Engineer: Which surface of the target, a DUF4406 domain-containing protein from Aeromonas, does this 63-residue minibinder cover?

Target: MAKIYIAGPMAGLPNFNRDAFRHEAKRLQSAGHATLASAFLPAFVEPHKREAIIFSVDQVVMLPGWERCPQATAEHALAIKLGKPVILTSIPHEEAA

Starting binder: MSYEEKRRLVEKYSRLMKIIEPLIRKIVRELSEGSEEEIEEKIMRIVTKVNSIMMLKLAEELN

A model of the two together, with the target as the first chain:
């Protein structure tokens, strides 16, 4: 069991991309992990806690498209500097590699 | 940098953001017109942008 932060694009996407966050959260929870994401949990309303939350997690997972999102890009940079394992989720055609 | 040094630096930035966010909310509400939903969207967009800038600054300090 690990505590995993899910980061990804929200603005400019249908329903703030919540379907993608929910799908990834369910996948990780089915594998026995706890998940956090700014998109749909109480942490969403406390932006001042995001740095501390990222410091506290065991791993960070980046949803597709994170590179175009300033918030997700900043969270990625912070996670790297804190020494957190960062996993990039693949889109379907990347899974063929 | 040690775990404790990283923790203290992260806490410093969290405290700064905790001070700044209410100021952003107050200013945006005072200067904006529109529905409560439109104003809240604007607040969150600005807060998120400021928080992203502060995270990048924190990352630079962490080495």
């Amino acid at each position: 069991m690990a505590k995993i932060y899910i980061a990804g694009p929200m603005a400019g996407l249908p329903n703030f991309n919540r379907d993608a966050f929910r799908h990834e959260a369910k996948r990780l929870q089915s594998a026995g992990h706890a998940t956090l994401a700014s998109a749909f949990l109480p942490a969403f309303v406390e932006p001042h806690k995001r740095e501390a939350i990222i410091f506290s997690v065991d791993q960070v997972v980046m949803l597709p498209g994170w590179e175009r999102c300033p918030q997700a890009t900043a969270e990625h940079a912070l996670a790297i500097k804190l020494g957190k394992p960062v996993i990039l989720t693949s889109i379907p055609h990347e899974e063929a590699a | 940098m040690s775990y404790e040094e990283k923790r203290r630096l992260v806490e410093k930035y969290s405290r700064l953001m905790k001070i700044i966010e209410p100021l952003i909310r107050k200013i945006v509400r005072e200067l904006s017109e529109g529905s409560e939903e439109e104003i809240e969207e604007k607040i969150m967009r600005i807060v998120t942008k400021v928080n992203s800038i502060m995270m990048l600054k924190l990352a630079e300090e962490l080495n």

Analyst: Two binder helices cover a mostly helical patch, spanning target Pro47 to Phe55 and Pro70 to Leu82. All structures and changes in binding here are computed, not measured.

Engineer: Binder Val10 touches target Glu51, Ala52 and Phe55; Lys18 touches His48; Met55 touches Arg50, Glu51, Ala74, Glu75 and Leu78; Ala59 touches Ala77 and Lys81. Does p.Val10Thr + p.Lys18Arg + p.Met55Leu + p.Ala59Lys disrupt association?

Analyst: Yes, severely, in the prediction. No reliable complex emerges. Lysine at binder 59 might crowd and repel target Lys81, but no edit is tested alone.

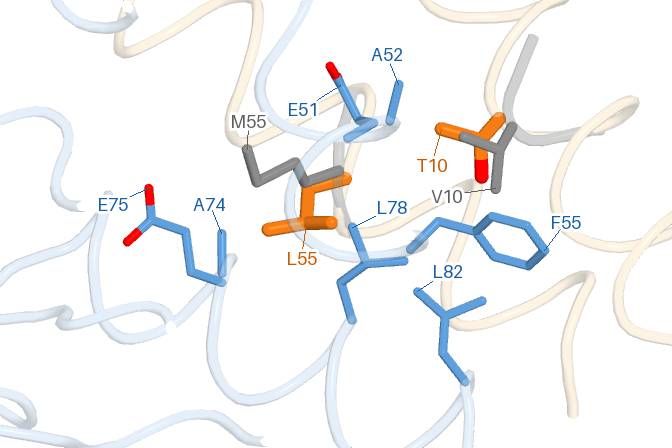
Binder p.Met55Leu and p.Val10Thr overlaid on the earlier pose near target Glu51, Phe55 and Leu78, with old side chains gray, new ones orange and target residues blue. Throughout, dashed lines are the polar contacts of just the one model drawn; the text goes by what most predictions agree on, which may be fewer bonds.

Engineer: Binder Ser52 grazes target Pro70, Gln71 and Ala74. Is binding gained or reduced with p.Ser52Gln?

Analyst: Reduced, the prediction says. Glutamine packs against all three and hydrogen-bonds to target Gln71, but binder Thr48 loses its contact with Gln71. The trade may be a poor one.

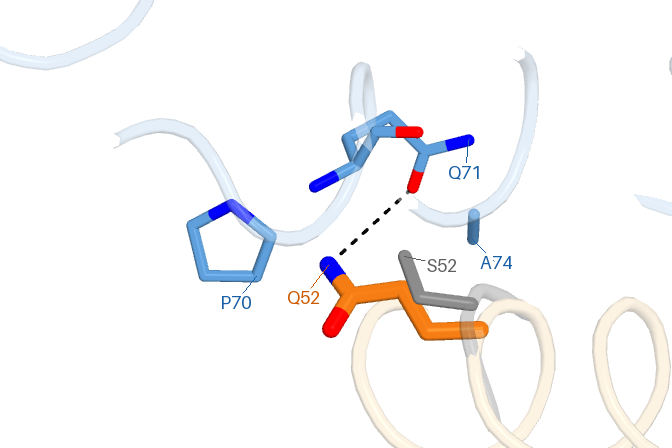
Binder p.Ser52Gln beside target Pro70, Gln71 and Ala74.

Engineer: I only have budget for variants that improve binding. Binder Arg7 lies against target Phe55, Ala59 meets Ala77 and Lys81, and Glu41 has no lasting contact. Does p.Arg7Lys + p.Glu41Ala + p.Ala59Pro qualify?

Analyst: It doesn't; predicted binding falls sharply, with no dependable placement. Proline breaks helical backbone hydrogen bonding, making it the main suspect.

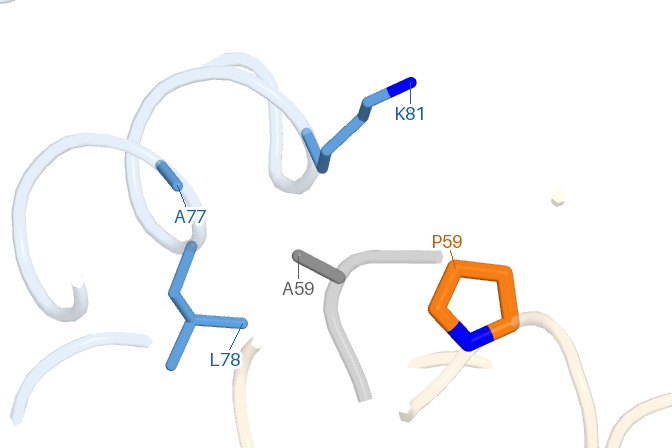
Binder p.Ala59Pro overlaid on the earlier pose near target Ala77, Leu78 and Lys81.

Engineer: Binder Lys18 meets target His48, Thr48 meets Gln71, Ser52 skims Pro70, Gln71 and Ala74, and Leu62 meets Lys81 and Leu82. Does p.Lys18Gln + p.Thr48Ser + p.Ser52Val + p.Leu62Met disrupt association?

Analyst: Yes, predicted association is badly disrupted. The binder's position becomes uncertain, leaving no contacts to apportion blame.

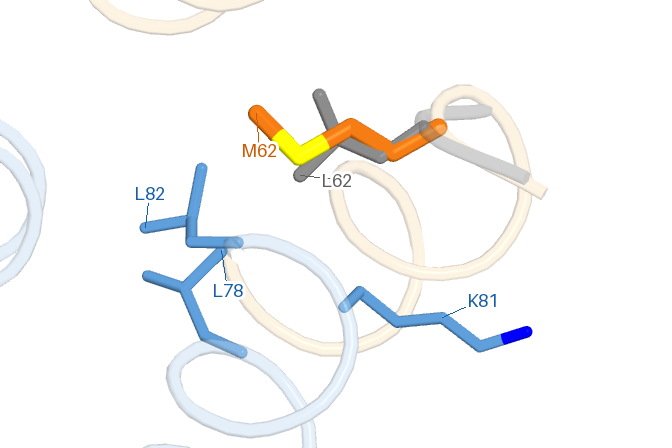
Binder p.Leu62Met overlaid on the earlier pose near target Leu78, Lys81 and Leu82.

Engineer: Is binding gained or reduced with p.Ser52Thr, at that light contact with target Pro70, Gln71 and Ala74?

Analyst: Greatly reduced, as modelled, with no convincing complex. Threonine adds only a methyl group, and the contacts don't explain such a drop.

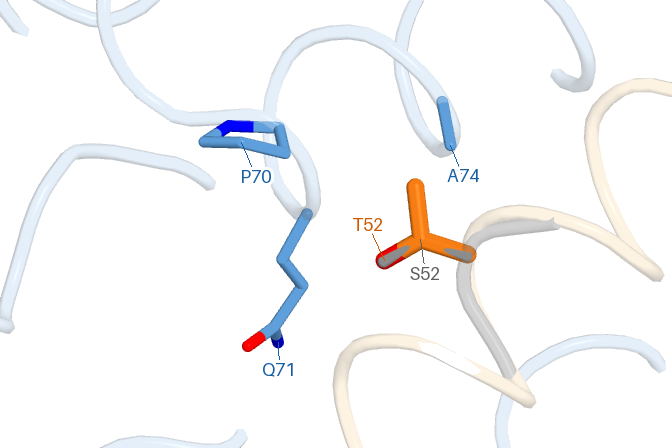
Binder p.Ser52Thr overlaid on the earlier pose near target Pro70, Gln71 and Ala74.

Engineer: Binder Lys6 brushes target Phe55, Lys81 and Leu82, Asn63 brushes Lys81, and Glu41 holds no contact. Does p.Lys6His + p.Glu41Ala + p.Asn63Asp earn my budget?

Analyst: It doesn't; expected binding drops steeply. No trustworthy arrangement appears, and the cause is unclear.

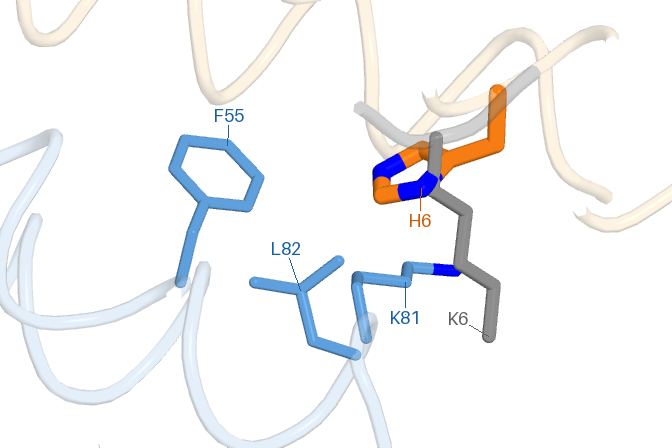
Binder p.Lys6His near target Phe55, Lys81 and Leu82.

Engineer: Binder Tyr3 rests on target Phe55. Does p.Tyr3Arg disrupt association?

Analyst: No, predicted association is essentially unaffected. Arginine keeps the contact, perhaps because its flat, charged tip also suits an aromatic ring. The starting binder remains the best design so far.

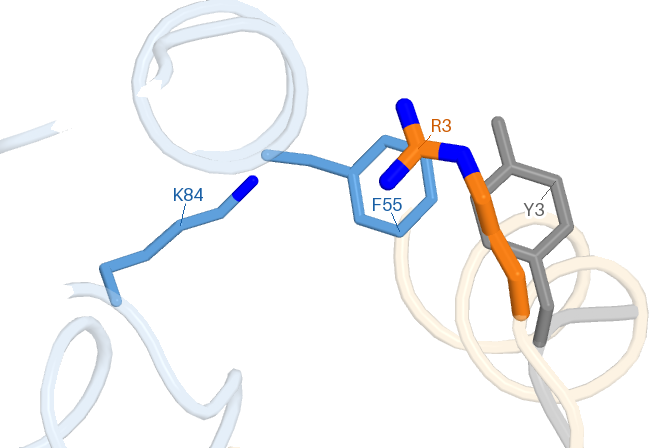
Binder p.Tyr3Arg near target Phe55 and Lys84.

Engineer: Binder Lys18 touches target His48, Glu21 touches Pro47, and Glu41 nothing consistently. Is binding gained or reduced with p.Lys18Ala + p.Glu21Gln + p.Glu41Leu?

Analyst: Neither; it's about unchanged in the model, so nothing carries forward. Binder Ala18 still touches target His48, Gln21 hydrogen-bonds to it, and Met55 gains target Ile54. Lysine's charge seems dispensable in this combination.

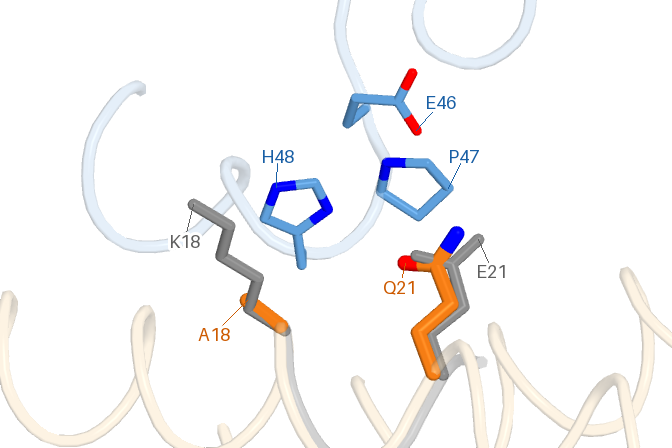
Binder p.Glu21Gln and p.Lys18Ala near target Glu46, Pro47 and His48.

Engineer: Binder Tyr3 meets target Phe55, Glu21 meets Pro47, and Ser52 grazes Pro70, Gln71 and Ala74. Does p.Tyr3Arg + p.Glu21Phe + p.Ser52Thr qualify for funding?

Analyst: It qualifies; predicted binding goes up, and this becomes the best design so far. Binder Arg3 keeps target Phe55, Phe21 lies on Pro47, and Thr52 packs against Pro70 and Gln71. Binder Met55 gains target Ile54, while Ala59 loses its packing against Lys81. Aromatic rings pair well with proline, so Phe21 plausibly helps, but it isn't isolated. Threonine fared badly alone, so its effect evidently depends on context.

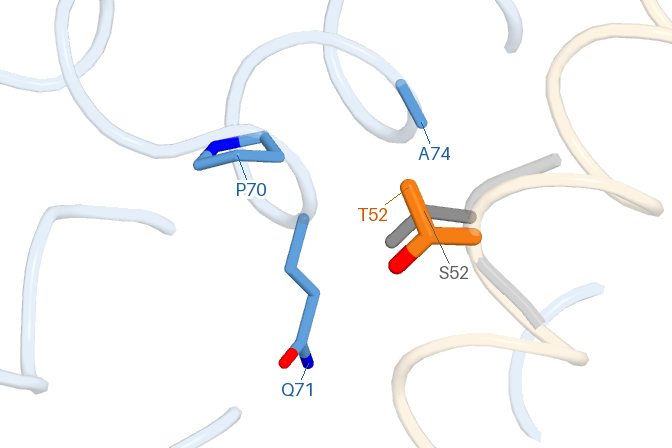
Binder p.Ser52Thr beside target Pro70, Gln71 and Ala74.

Engineer: Binder Asn51 hydrogen-bonds to target Glu51, while Leu16, Pro22 and Glu30 have no stable target contacts. Does p.Leu16Ile + p.Pro22Glu + p.Glu30Lys + p.Asn51His disrupt association?

Analyst: No, association is predicted to be promoted, and all four carry forward. Binder His51 packs against target Pro47, Arg50 and Glu51, and hydrogen-bonds to Glu51 and Gln71. Binder Met17 gains target Glu51 and Phe21 gains His48, though Met55 loses Ile54. Histidine may add packing surface while staying polar, and removing proline may steady the first helix. The credit can't be divided.

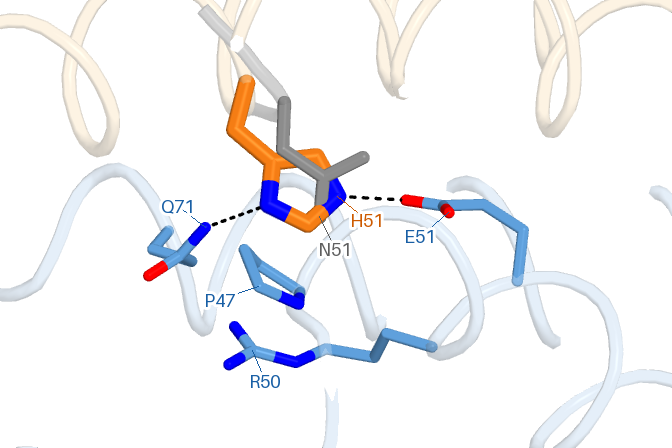
Binder p.Asn51His among target Pro47, Arg50, Glu51 and Gln71.

Engineer: Binder Glu61 has no persistent target contact. Is binding gained or reduced with p.Glu61Asp?

Analyst: Gained, by prediction, so the edit stays. Aspartate keeps the charge on a shorter side chain and makes no lasting contact either, leaving the gain unexplained.

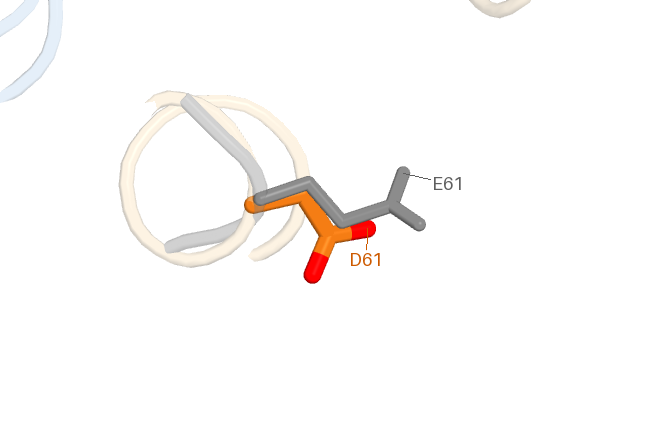
Binder p.Glu61Asp, with no target residue close enough to draw.

Engineer: Binder Lys6 now hydrogen-bonds to target Lys81's backbone and touches Leu82. Binder Lys18 meets target His48, Phe21 covers Pro47 and His48, and His51 engages Pro47, Arg50 and Glu51. Is p.Lys6Tyr + p.Lys18Ser + p.Phe21Arg + p.His51Phe worth the budget?

Analyst: No; modelled binding plunges, and no clear docking remains. Phenylalanine can't keep the hydrogen bond to target Glu51, one possible cause among several.

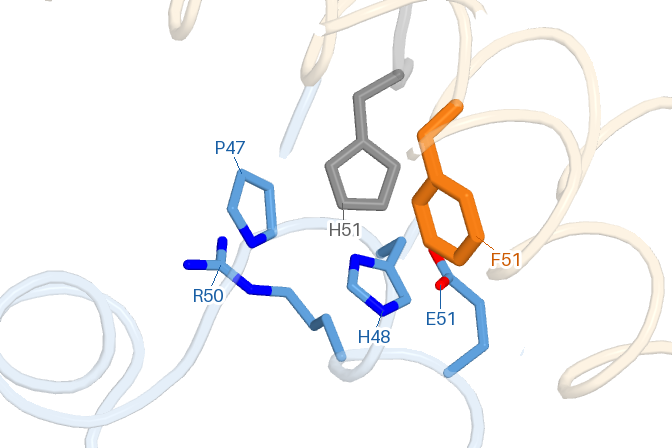
Binder p.His51Phe overlaid on the earlier pose near target Pro47, His48, Arg50 and Glu51.

Engineer: Binder Leu58 sits against target Glu51 and Leu78. Does p.Leu58Gly disrupt association?

Analyst: Yes, heavily, in the prediction, with no credible complex. Glycine probably leaves a gap in the hydrophobic packing and loosens the helix.

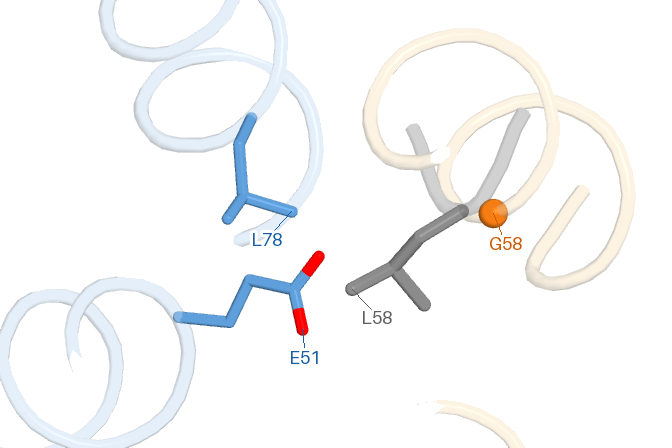
Binder p.Leu58Gly overlaid on the earlier pose near target Glu51 and Leu78.

Engineer: Binder Met55 spans target Glu51, Ala74, Glu75 and Leu78. Is binding gained or reduced with p.Met55Asn?

Analyst: Sharply reduced, as computed. Asparagine reaches only target Glu51 and Ala74. Binder His51 stops packing against target Pro47 and Glu51, though it gains a hydrogen bond to Pro47's backbone. A short, polar side chain apparently can't fill methionine's space.

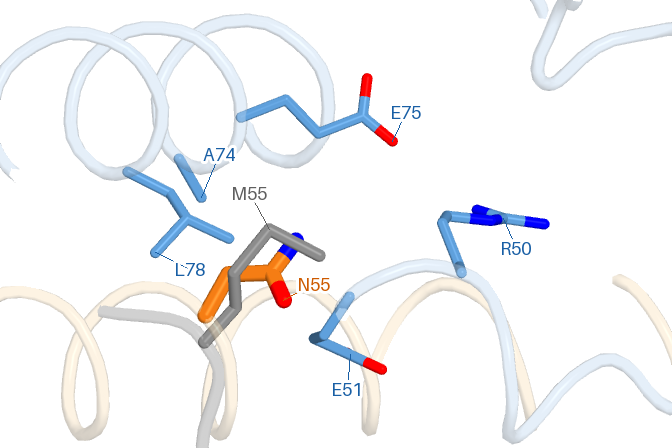
Binder p.Met55Asn among target Arg50, Glu51, Ala74, Glu75 and Leu78.

Engineer: Binder Arg7 touches target Phe55, His51 engages Pro47, Arg50 and Glu51, and Asp61 has no regular partner. Does p.Arg7Lys + p.His51Asn + p.Asp61Glu qualify?

Analyst: It doesn't; predicted binding goes far down. Binder Lys7 keeps target Phe55, but Asn51 retains only the hydrogen bond to Glu51, and binder Lys6, Met17 and Phe21 each lose a contact. That fits a role for histidine's ring, although the helpful edit at binder 61 is also undone.

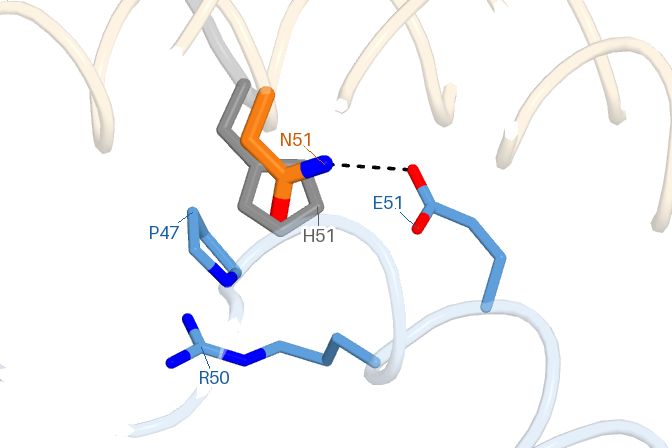
Binder p.His51Asn beside target Pro47, Arg50 and Glu51.

Engineer: Binder Arg3 meets target Phe55, Lys6 holds Lys81 and Leu82, Val10 meets Glu51 and Ala52, and Thr52 meets Pro70 and Gln71. Does p.Arg3Met + p.Lys6Thr + p.Val10Leu + p.Thr52Met disrupt association?

Analyst: Yes, modelled association suffers greatly. Binder Met3, Thr6 and Leu10 all gather on target Phe55, and Met52 keeps only Pro70. Extra packing on one ring may not repay the lost backbone hydrogen bond and wider coverage.

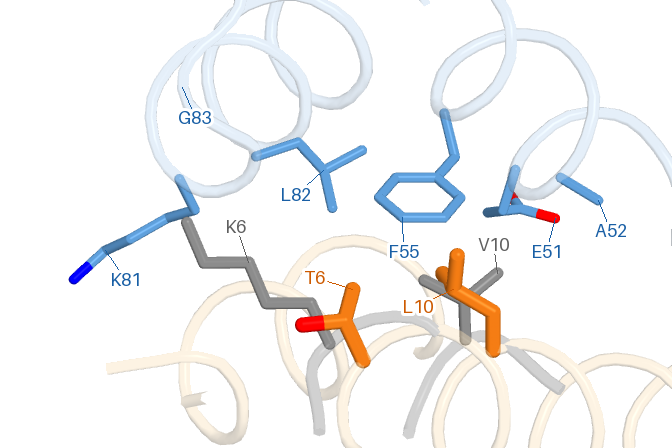
Binder p.Val10Leu and p.Lys6Thr near target Glu51, Ala52, Phe55, Lys81 and Leu82.

Engineer: Binder Arg3 touches target Phe55, Val10 touches Glu51 and Ala52, Phe21 touches Pro47 and His48, and Arg25 nothing steadily. Is binding gained or reduced with p.Arg3Leu + p.Val10Ile + p.Phe21Met + p.Arg25Tyr?

Analyst: Much reduced, the model suggests. Binder Ile10 adds target Phe55 and Leu82, but Lys6 loses both its contacts and Met21 keeps only Pro47. Isoleucine may displace Lys6, though this round can't establish that.

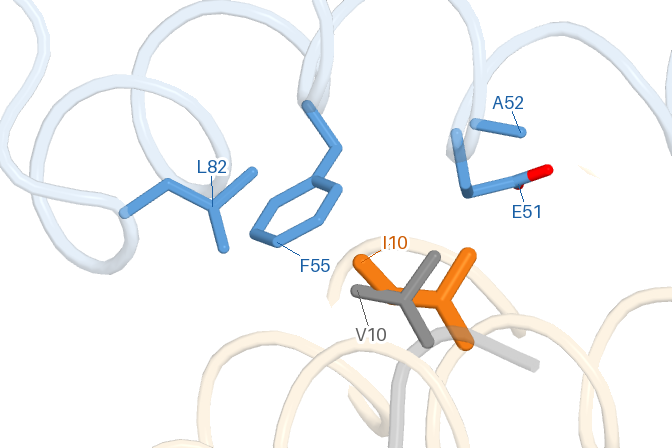
Binder p.Val10Ile among target Glu51, Ala52, Phe55 and Leu82.

Engineer: Which design is best overall?

Analyst: The one carrying p.Tyr3Arg + p.Leu16Ile + p.Glu21Phe + p.Pro22Glu + p.Glu30Lys + p.Asn51His + p.Ser52Thr + p.Glu61Asp. It is predicted to bind far better than the start, with a confidently modelled interface.

Its sequence: MSREEKRRLVEKYSRIMKIIFELIRKIVRKLSEGSEEEIEEKIMRIVTKVHTIMMLKLAEDLN

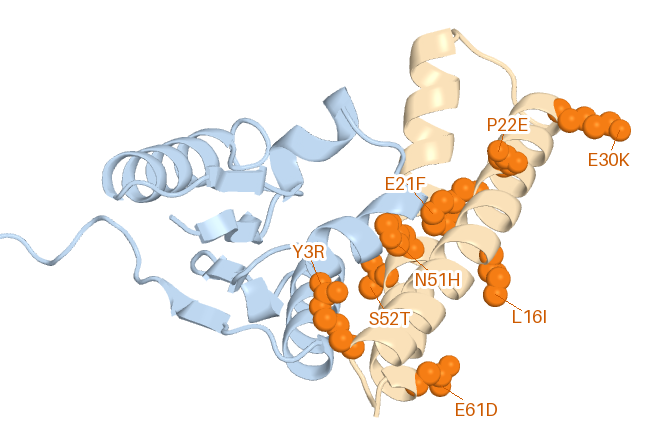
The whole final complex, target pale blue and binder pale orange, with side chains that differ from the start as orange spheres.

Engineer: What does this target want from a binder?

Analyst: The predictions favor sizeable hydrophobic side chains, binder Met55 and Leu58, against target Leu78 and Glu51. That is the clearest evidence, because each was edited alone. From combined edits, they favor an aromatic at binder 21 over target Pro47 and His48, and a hydrogen-bonding ring at binder 51 beside target Glu51.

Binder Arg3 and Arg7 cover target Phe55, and Lys6 reaches the backbone of target Lys81. Compact binder Val10 and Ala59 and hydrophobic Leu62 look worth keeping, while Thr52 and Asp61 are supported only in this setting. The predictions argue against shrinking binder 55 or 58, placing long side chains at 52 and, less certainly, enlarging 10 or 59 or putting proline in the contact helix.